The binder covered a largely helical face of a DUF86 domain-containing protein from Microbacteriaceae, where hydrophobic side chains lay among polar and charged ones. All structures and binding effects described here were model predictions, and experiments might show otherwise.

Target: MISSPDRAERWLADLDAALTASAELVSRGREAFDGDPALPLAFEALANRVGDLSKRLVAYDGQRFHEVEFSLAAKNRDFVVHHYDRLDRETLWQTVTRSFPLLHSLVQRHRVAP

Starting antibody Fv: VH: QVQLQESGPGLVKPSETLSLTCTVSGGSISSDGVSWGWIRQPPGKGLEWIGSITYYGSTEYNPSLKSRVTISVDTSKNQFSLKMNSMTAADTAVYYCARIVLEFNKDILVIDSDYFDYWGQGTLVTVSS VL: QSALTQPPSVSGAPGQRVAISCTGSSANIGGGRSVHWYQQLPRTAPKLLIYGNSKRPSGVPDRFSGSQSGTSASLVITGLQPEDEADYFCQSYDSRLLAFVFGTGTKVTVL

Predicted starting complex, target first:
């Protein structure tokens, strides 16, 4: 029986859900990404949410969430919010196809071995 | 200084599975900001990335090979491994292991293009009856 | 049908300058992906020569330089020396193939 979840466990669950949604959209392929203007917008929203949740985890317990992928995801959120209003298409595609699966593996590891 | 060394059989029969291990010395496989990869080079030809793994188990595979490749890591032995099923003569190559450094764009949080900073010496794998 | 294309060979006399091109596409170099270069001496493993388009690892002489523009990159060797006779490969990441891609390779011959 799992004890009452703490704040980090809720944010890890939310992060897992966001990364799962991203993986589903990625599975539609590059042609869908190029042809459906809703997909880049959805990925941008997911990237902001992933970054915000990663920032919360690192601020909450930086020793536990020390892997560079968390701090880099948090940094992307700060970069988007403060310096540029949008990512270009190739950068967004590489983020969701490379960076997100890497972070997703870490999130799942942290949920199994809190 | 980090060193990598491939080990495994040099001869594999067609349709069988290749199994290679890379041993890391002079450093820890459990390092942040890197992954551990396999690359092959057919004799007299160019290089092909096979796949890579982080110490916490995240894998990335070349989609052209993904259906028959498995990469694993054993941090207690400071090793990572390659299994490739259904070998054919076209798979004859020198197989290298390497350390891969994640290169980030400081303006945005994107893995830019990783580079391979330390390579093993390579091991020739011949697929022959 | 390599994602990164290089000339098969270039040659120069000792002391001369040679340049090696690496031609990609919008899916790799043209999409802002960094280019890296490797030197492969005969019957040896590749060795990192240039990373991040233009940076040299410790121990690589400053006669090796790299640059990137548009969908292409270039490796320049000045003051060519006999030990520079090797194969040279560029490398980047291709976001449509979802793979690290290496160039077709260039043999440098010192005359």
């Amino acid at each position: 029986m799992i004890s009452s979840p703490d704040r980090a466990e809720r944010w890890l669950a939310d992060l897992d859900a966001a990364l799962t949604a991203s993986a589903e959209l990625v599975s539609r392929g590059r042609e869908a990404f190029d042809g459906d203007p809703a997909l880049p917008l959805a990925f941008e929203a997911l990237a902001n949410r992933v970054g915000d949740l990663s920032k919360r985890l690192v601020a909450y317990d930086g020793q536990r969430f020390h892997e560079v992928e968390f701090s880099l995801a948090a940094k992307n959120r700060d970069f988007v919010v403060h310096h540029y209003d949008r990512l270009d298409r190739e950068t967004l595609w590489q983020t969701v196809t490379r960076s997100f699966p890497l972070l997703h593996s870490l999130v799942q590891r942290h949920r199994v071995a809190p | 200084q980090v060193q990598l060394q491939e080990s495994g059989p040099g001869l594999v029969k067609p349709s069988e599975t290749l199994s290679l291990t890379c041993t890391v010395s002079g450093g820890s496989i459990s390092s942040d900001g890197v992954s551990w990869g396999w690359i092959r080079q057919p004799p007299g030809k160019g290089l092909e990335w096979i796949g890579s793994i982080t110490y916490y188990g995240s894998t990335e595979y070349n989609p052209s090979l993904k259906s028959r490749v498995t990469i694993s890591v054993d941090t207690s032995k400071n090793q990572f491994s390659l299994k490739m099923n259904s070998m054919t003569a076209a798979d004859t190559a020198v197989y290298y292991c390497a350390r891969i450094v994640l290169e980030f764009n400081k303006d945005i949080l994107v893995i830019d293009s990783d580079y391979f900073d330390y390579w093993g010496q390579g091991t020739l794998v011949t697929v022959s009856s | 049908q390599s994602a990164l294309t290089q000339p098969p060979s270039v040659s120069g006399a000792p002391g001369q300058r040679v340049a090696i091109s690496c031609t990609g596409s919008s899916a790799n170099i043209g999409g802002g992906r960094s280019v890296h270069w490797y030197q492969q001496l005969p019957r040896t493993a590749p060795k990192l020569l240039i990373y991040g388009n233009s940076k040299r690892p410790s121990g690589v002489p400053d006669r090796f330089s790299g640059s990137q523009s548009g969908t292409s990159a270039s490796l320049v060797i000045t003051g060519l020396q006999p030990e520079d006779e090797a194969d040279y490969f560029c490398q980047s990441y291709d976001s449509r193939l979802l793979a690290f891609v290496f160039g077709t390779g260039t043999k440098v011959t010192v005359l």

Binder residues are marked VH or VL and numbered sequentially along each chain; unmarked residues belong to the target. Each step modified the incumbent, the best design so far.

The first step, VH D107G, removed a CDR-H3 aspartate that had no steady target contact. Under this swap, predicted affinity moved upward, and the variant became the incumbent. The glycine only grazed L72 and K75, and VH S58 lost its hydrogen bond to S105. These contacts did not explain the gain, though glycine may have eased the loop's conformation.

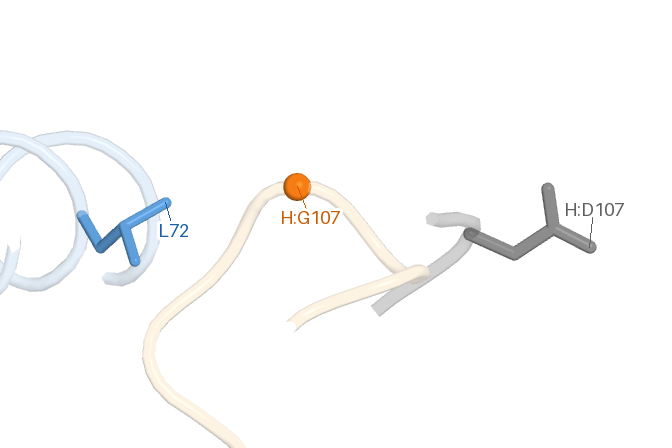
VH D107G near L72, with the old side chain gray, the new residue orange and the target blue. The close-ups each come from a single predicted structure, whose polar contacts are dashed; some don't hold up in repeat predictions, and the text doesn't count them.

Next came VH L109G + VH D114Y + VL Y93F. The CDR-H3 leucine had nestled among E69, L72, A73, S99 and F100, the aspartate had paired with R98, and the CDR-L3 tyrosine had rested against Q94 and R98. The variant's predicted grip was far looser than before. Phenylalanine kept the tyrosine's contacts, but glycine merely brushed N76, and VH Y114 met R98 without a salt bridge. An emptied pocket and a lost charge pair were both plausible causes.

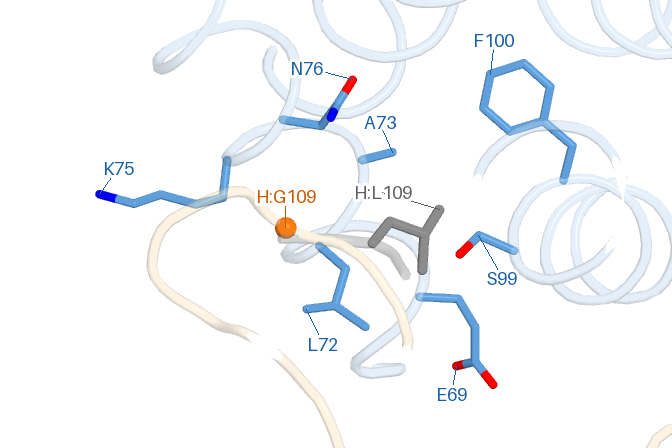
VH L109G beside L72, A73, N76 and F100.

In VH D32E + VH Y55W + VH S58T, the CDR-H1 aspartate had skimmed H66, while in CDR-H2 the tyrosine had leaned on R109 and the serine had hydrogen-bonded to the P101 backbone. With these swaps in place, modelled binding was much weaker than the incumbent's. No reliable pose emerged; each side chain had grown, so crowding was possible.

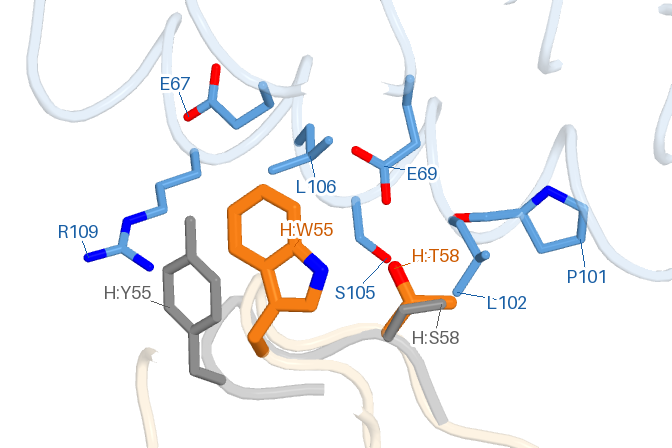
VH Y55W + VH S58T overlaid on the earlier pose, near P101, S105 and R109.

VH I111Y + VL R96K + VL L98Y replaced an isoleucine lying against R98, an arginine salt-bridged to D34 near R30, and a leucine lightly touching W93 and T97. The combination likely disfavored complex formation, and strongly. The tyrosines found contacts, VH Y111 with R98 and L102 and VL Y98 with T97, but lysine held no steady partner. Backbone hydrogen bonds to N76 and W93 also vanished, suggesting that the extra bulk had unsettled both loops.

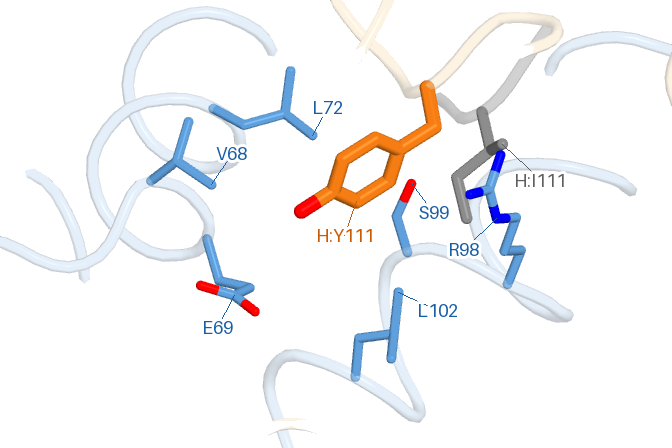
VH I111Y near R98 and L102.

VH Y56I + VL R96N altered that arginine again, along with a CDR-H2 tyrosine that had hydrogen-bonded to E69 and lain across L102, S105, L106 and R109. Predicted affinity decreased sharply. The complex could not be placed confidently, but isoleucine lacked the ring and hydroxyl, and asparagine the charge, that had served these sites.

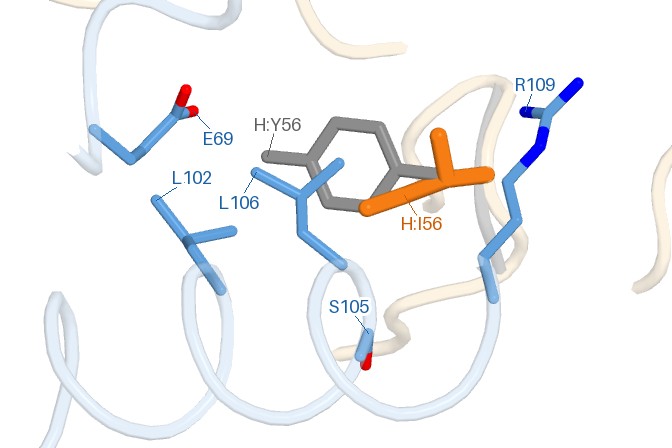
VH Y56I overlaid on the earlier pose, near E69, L106 and R109.

VH G33R + VH L102I changed a CDR-H1 glycine with no stable partner and a CDR-H3 leucine that had grazed the target's own L102. This binder was expected to bind far less avidly than the incumbent. Its pose was uncertain, and the sparse original contacts offered no explanation.

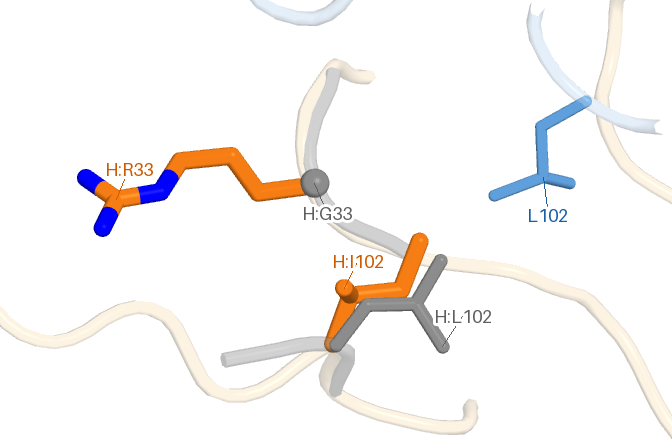
VH G33R + VH L102I overlaid on the earlier pose, near the target's L102.

VH S58A removed just the hydroxyl of the serine that sat against L102 and bonded to the P101 backbone. Under this swap, computed affinity moved steeply downward. No dependable pose remained, which suggested that the small polar anchor mattered. Threonine had retained a hydroxyl earlier, but with an added methyl and accompanying swaps.

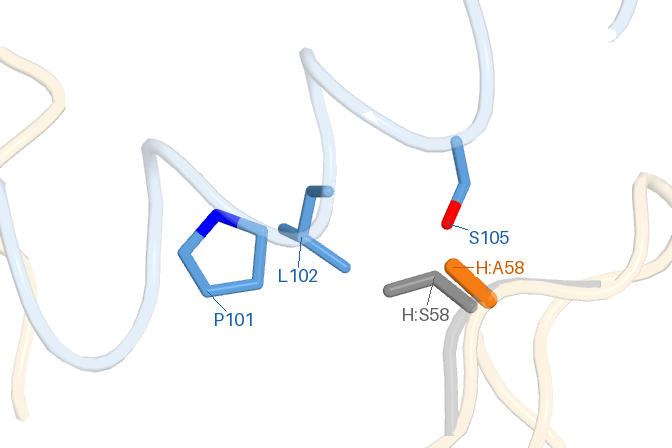
VH S58A overlaid on the earlier pose, beside P101, L102 and S105.

VH Y56F + VH F104L + VH L109E involved the tyrosine bonded to E69, a CDR-H3 phenylalanine resting on L72, and the pocket leucine. The modelled grip was much looser than before. There was no trustworthy pose to inspect, though burying a carboxylate near E69 would probably be costly, as might losing the tyrosine hydroxyl.

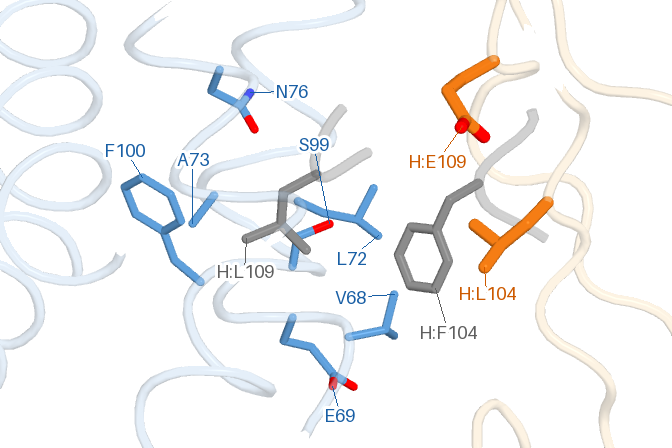
VH F104L + VH L109E overlaid on the earlier pose, near E69, L72 and F100.

VH F104L + VH I108W + VH I111Q changed CDR-H3 residues that had contacted, respectively, L72, both K75 and N76, and R98. With these in place, predicted binding was far weaker than the incumbent's. The pose was unresolved; reshaping so much of the loop's hydrophobic surface may have spoiled its fit.

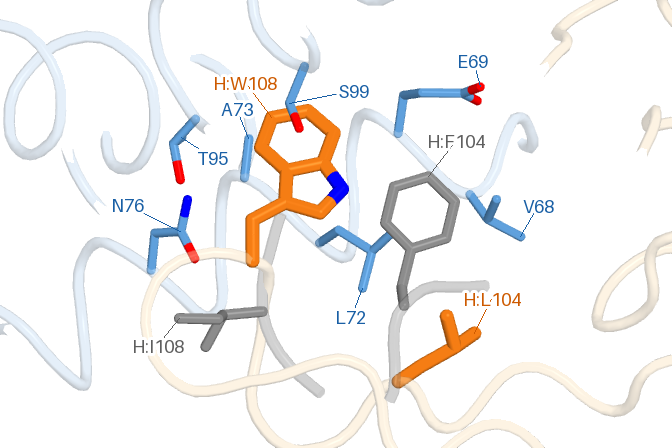
VH F104L + VH I108W near L72, A73 and N76.

VH I108L + VH L109F + VL R33N replaced the isoleucine beside K75 and N76, the pocket leucine, and a CDR-L1 arginine that had paired with E90 and touched Q94. Together they likely favored complex formation, and all were carried forward. VH L108 lay against F79, while VH F109 extended its packing to N76, T95 and L103 and kept the backbone hydrogen bonds. VH S58 regained its bond to S105. Fuller packing may have outweighed the lost salt bridge, as VL N33 only brushed Q94, but no swap could be credited alone.

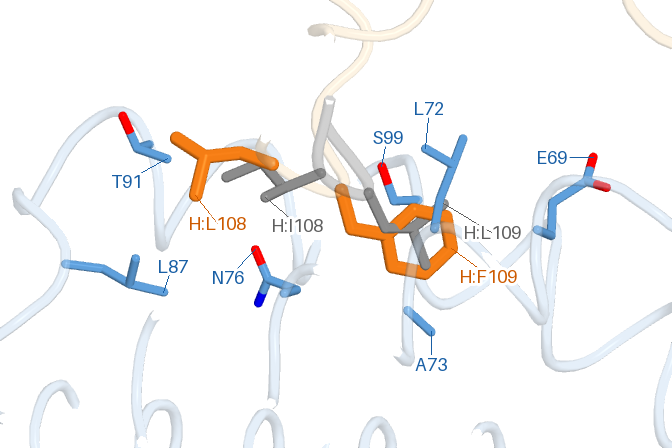
VH I108L + VH L109F among L72, A73, N76 and S99.

VH F104E + VH F109W + VL S95I altered the ring on L72, the ring in the pocket, and a CDR-L3 serine that touched Q94 and had a backbone hydrogen bond with W93. Computed affinity decreased greatly. No convincing pose formed. Tryptophan may have overfilled the pocket, and glutamate was a poor chemical match for L72.

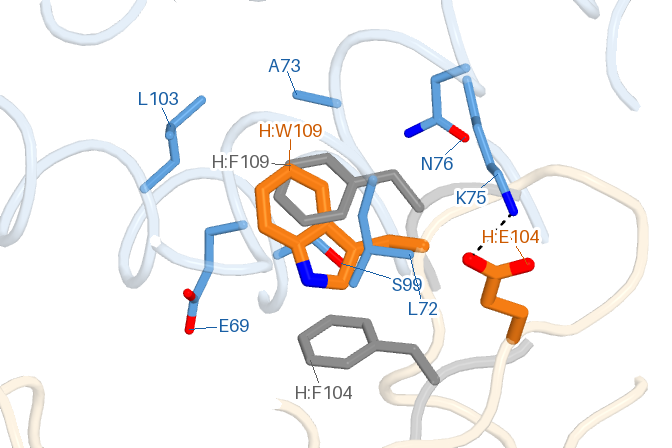
VH F104E + VH F109W near L72, N76 and L103.

VH L108D + VL R96I exchanged the leucine on F79 and the arginine then lying against R30. The binder was expected to bind much less avidly than the incumbent. Isoleucine still touched R30, but aspartate left F79 and scarcely reached K75. The pose shifted, drawing CDR-H2 toward H66 and E67 and away from S105. Relieving a like-charge pairing apparently did not offset these losses.

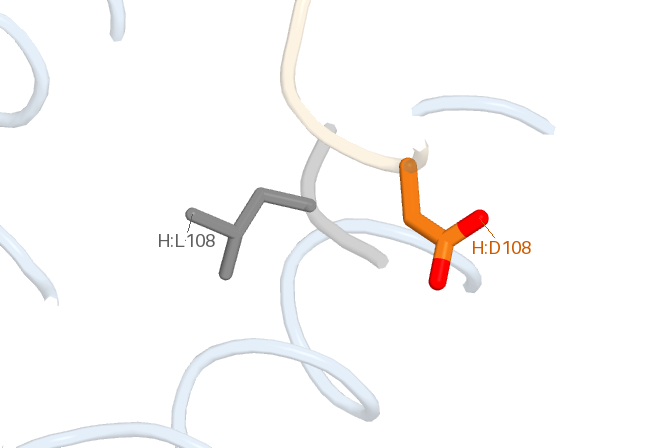
VH L108D, with the old binder overlaid on the new pose and no target residue close enough to draw.

VH Y55R + VH F109I + VL Y93W replaced the pocket phenylalanine and the tyrosines against R109 and R98. Under these swaps, predicted affinity moved far downward. The pose could not be trusted, but arginine might have repelled R109, and branched isoleucine might have fitted the pocket poorly.

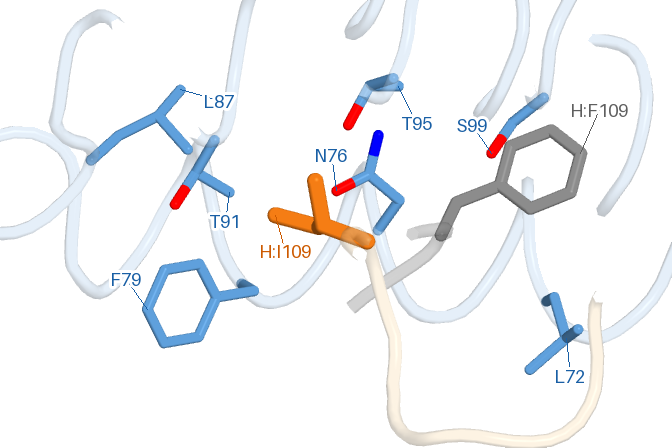
VH F109I near L72, N76, T95 and S99.

VH G33L + VH E60Q changed the uncontacted CDR-H1 glycine and a CDR-H2 glutamate salt-bridged to R98. The predicted grip was tighter than before, and this variant became the incumbent. Leucine settled against V68, while glutamine only skimmed T97 and P101. The new hydrophobic contact, better suited to leucine than to the arginine tried earlier, may have compensated for the lost bridge, although the swaps were never separated.

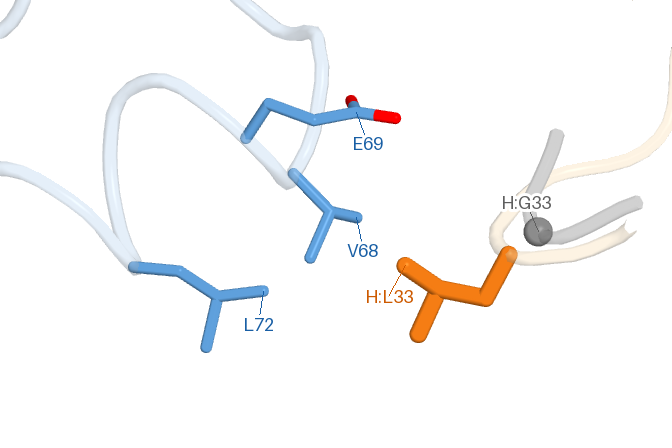
VH G33L beside V68, E69 and L72.

VH F109T + VH D114Q removed the pocket ring and the remaining salt bridge to R98. With both in place, modelled binding was far weaker than the incumbent's. No credible pose was found. Threonine was probably too small and polar for the pocket, and glutamine could not supply the charge.

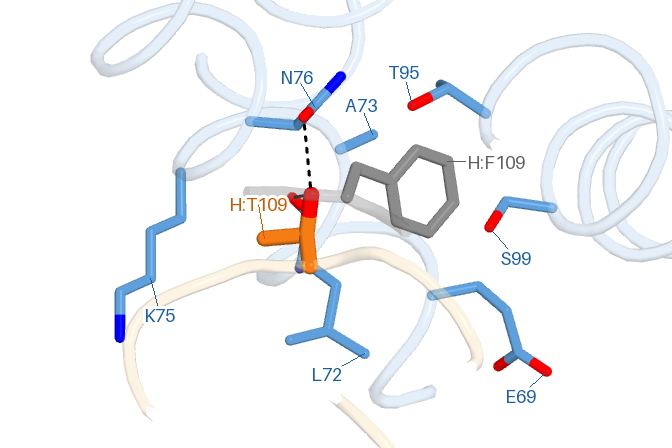
VH F109T near L72, A73, N76 and S99.

The best design carried VH G33L + VH E60Q + VH D107G + VH I108L + VH L109F + VL R33N. It had a confidently modelled interface and was predicted to bind far better than the starting antibody.

Final design: VH: QVQLQESGPGLVKPSETLSLTCTVSGGSISSDLVSWGWIRQPPGKGLEWIGSITYYGSTQYNPSLKSRVTISVDTSKNQFSLKMNSMTAADTAVYYCARIVLEFNKGLFVIDSDYFDYWGQGTLVTVSS VL: QSALTQPPSVSGAPGQRVAISCTGSSANIGGGNSVHWYQQLPRTAPKLLIYGNSKRPSGVPDRFSGSQSGTSASLVITGLQPEDEADYFCQSYDSRLLAFVFGTGTKVTVL

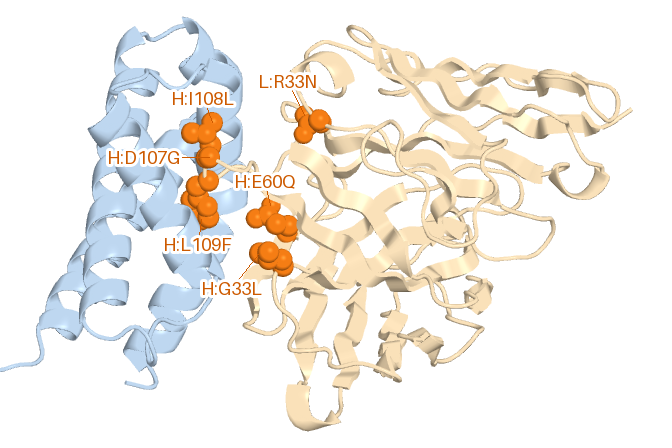
The final complex, target pale blue and binder pale orange, with changed side chains as orange spheres.

The predictions favored a hydrophobic CDR-H3, with phenylalanine at VH 109 among L72, A73, F100 and L103, its backbone bonded to N76, T95 and S99. Around it they favored VH F104 on L72, VH L108 on F79, VH L33 on V68 and glycine at VH 107. Polar anchoring came from VH Y56 at E69, VH S58 at P101 and S105, VH D114 at R98 and VL R96 at D34, whereas the salt bridges of VH E60 and VL R33 appeared dispensable. The predictions argued against removing the VH S58 hydroxyl and, less directly because those swaps came in groups, against acids on the hydrophobic patch or small, branched or oversized side chains at VH 109.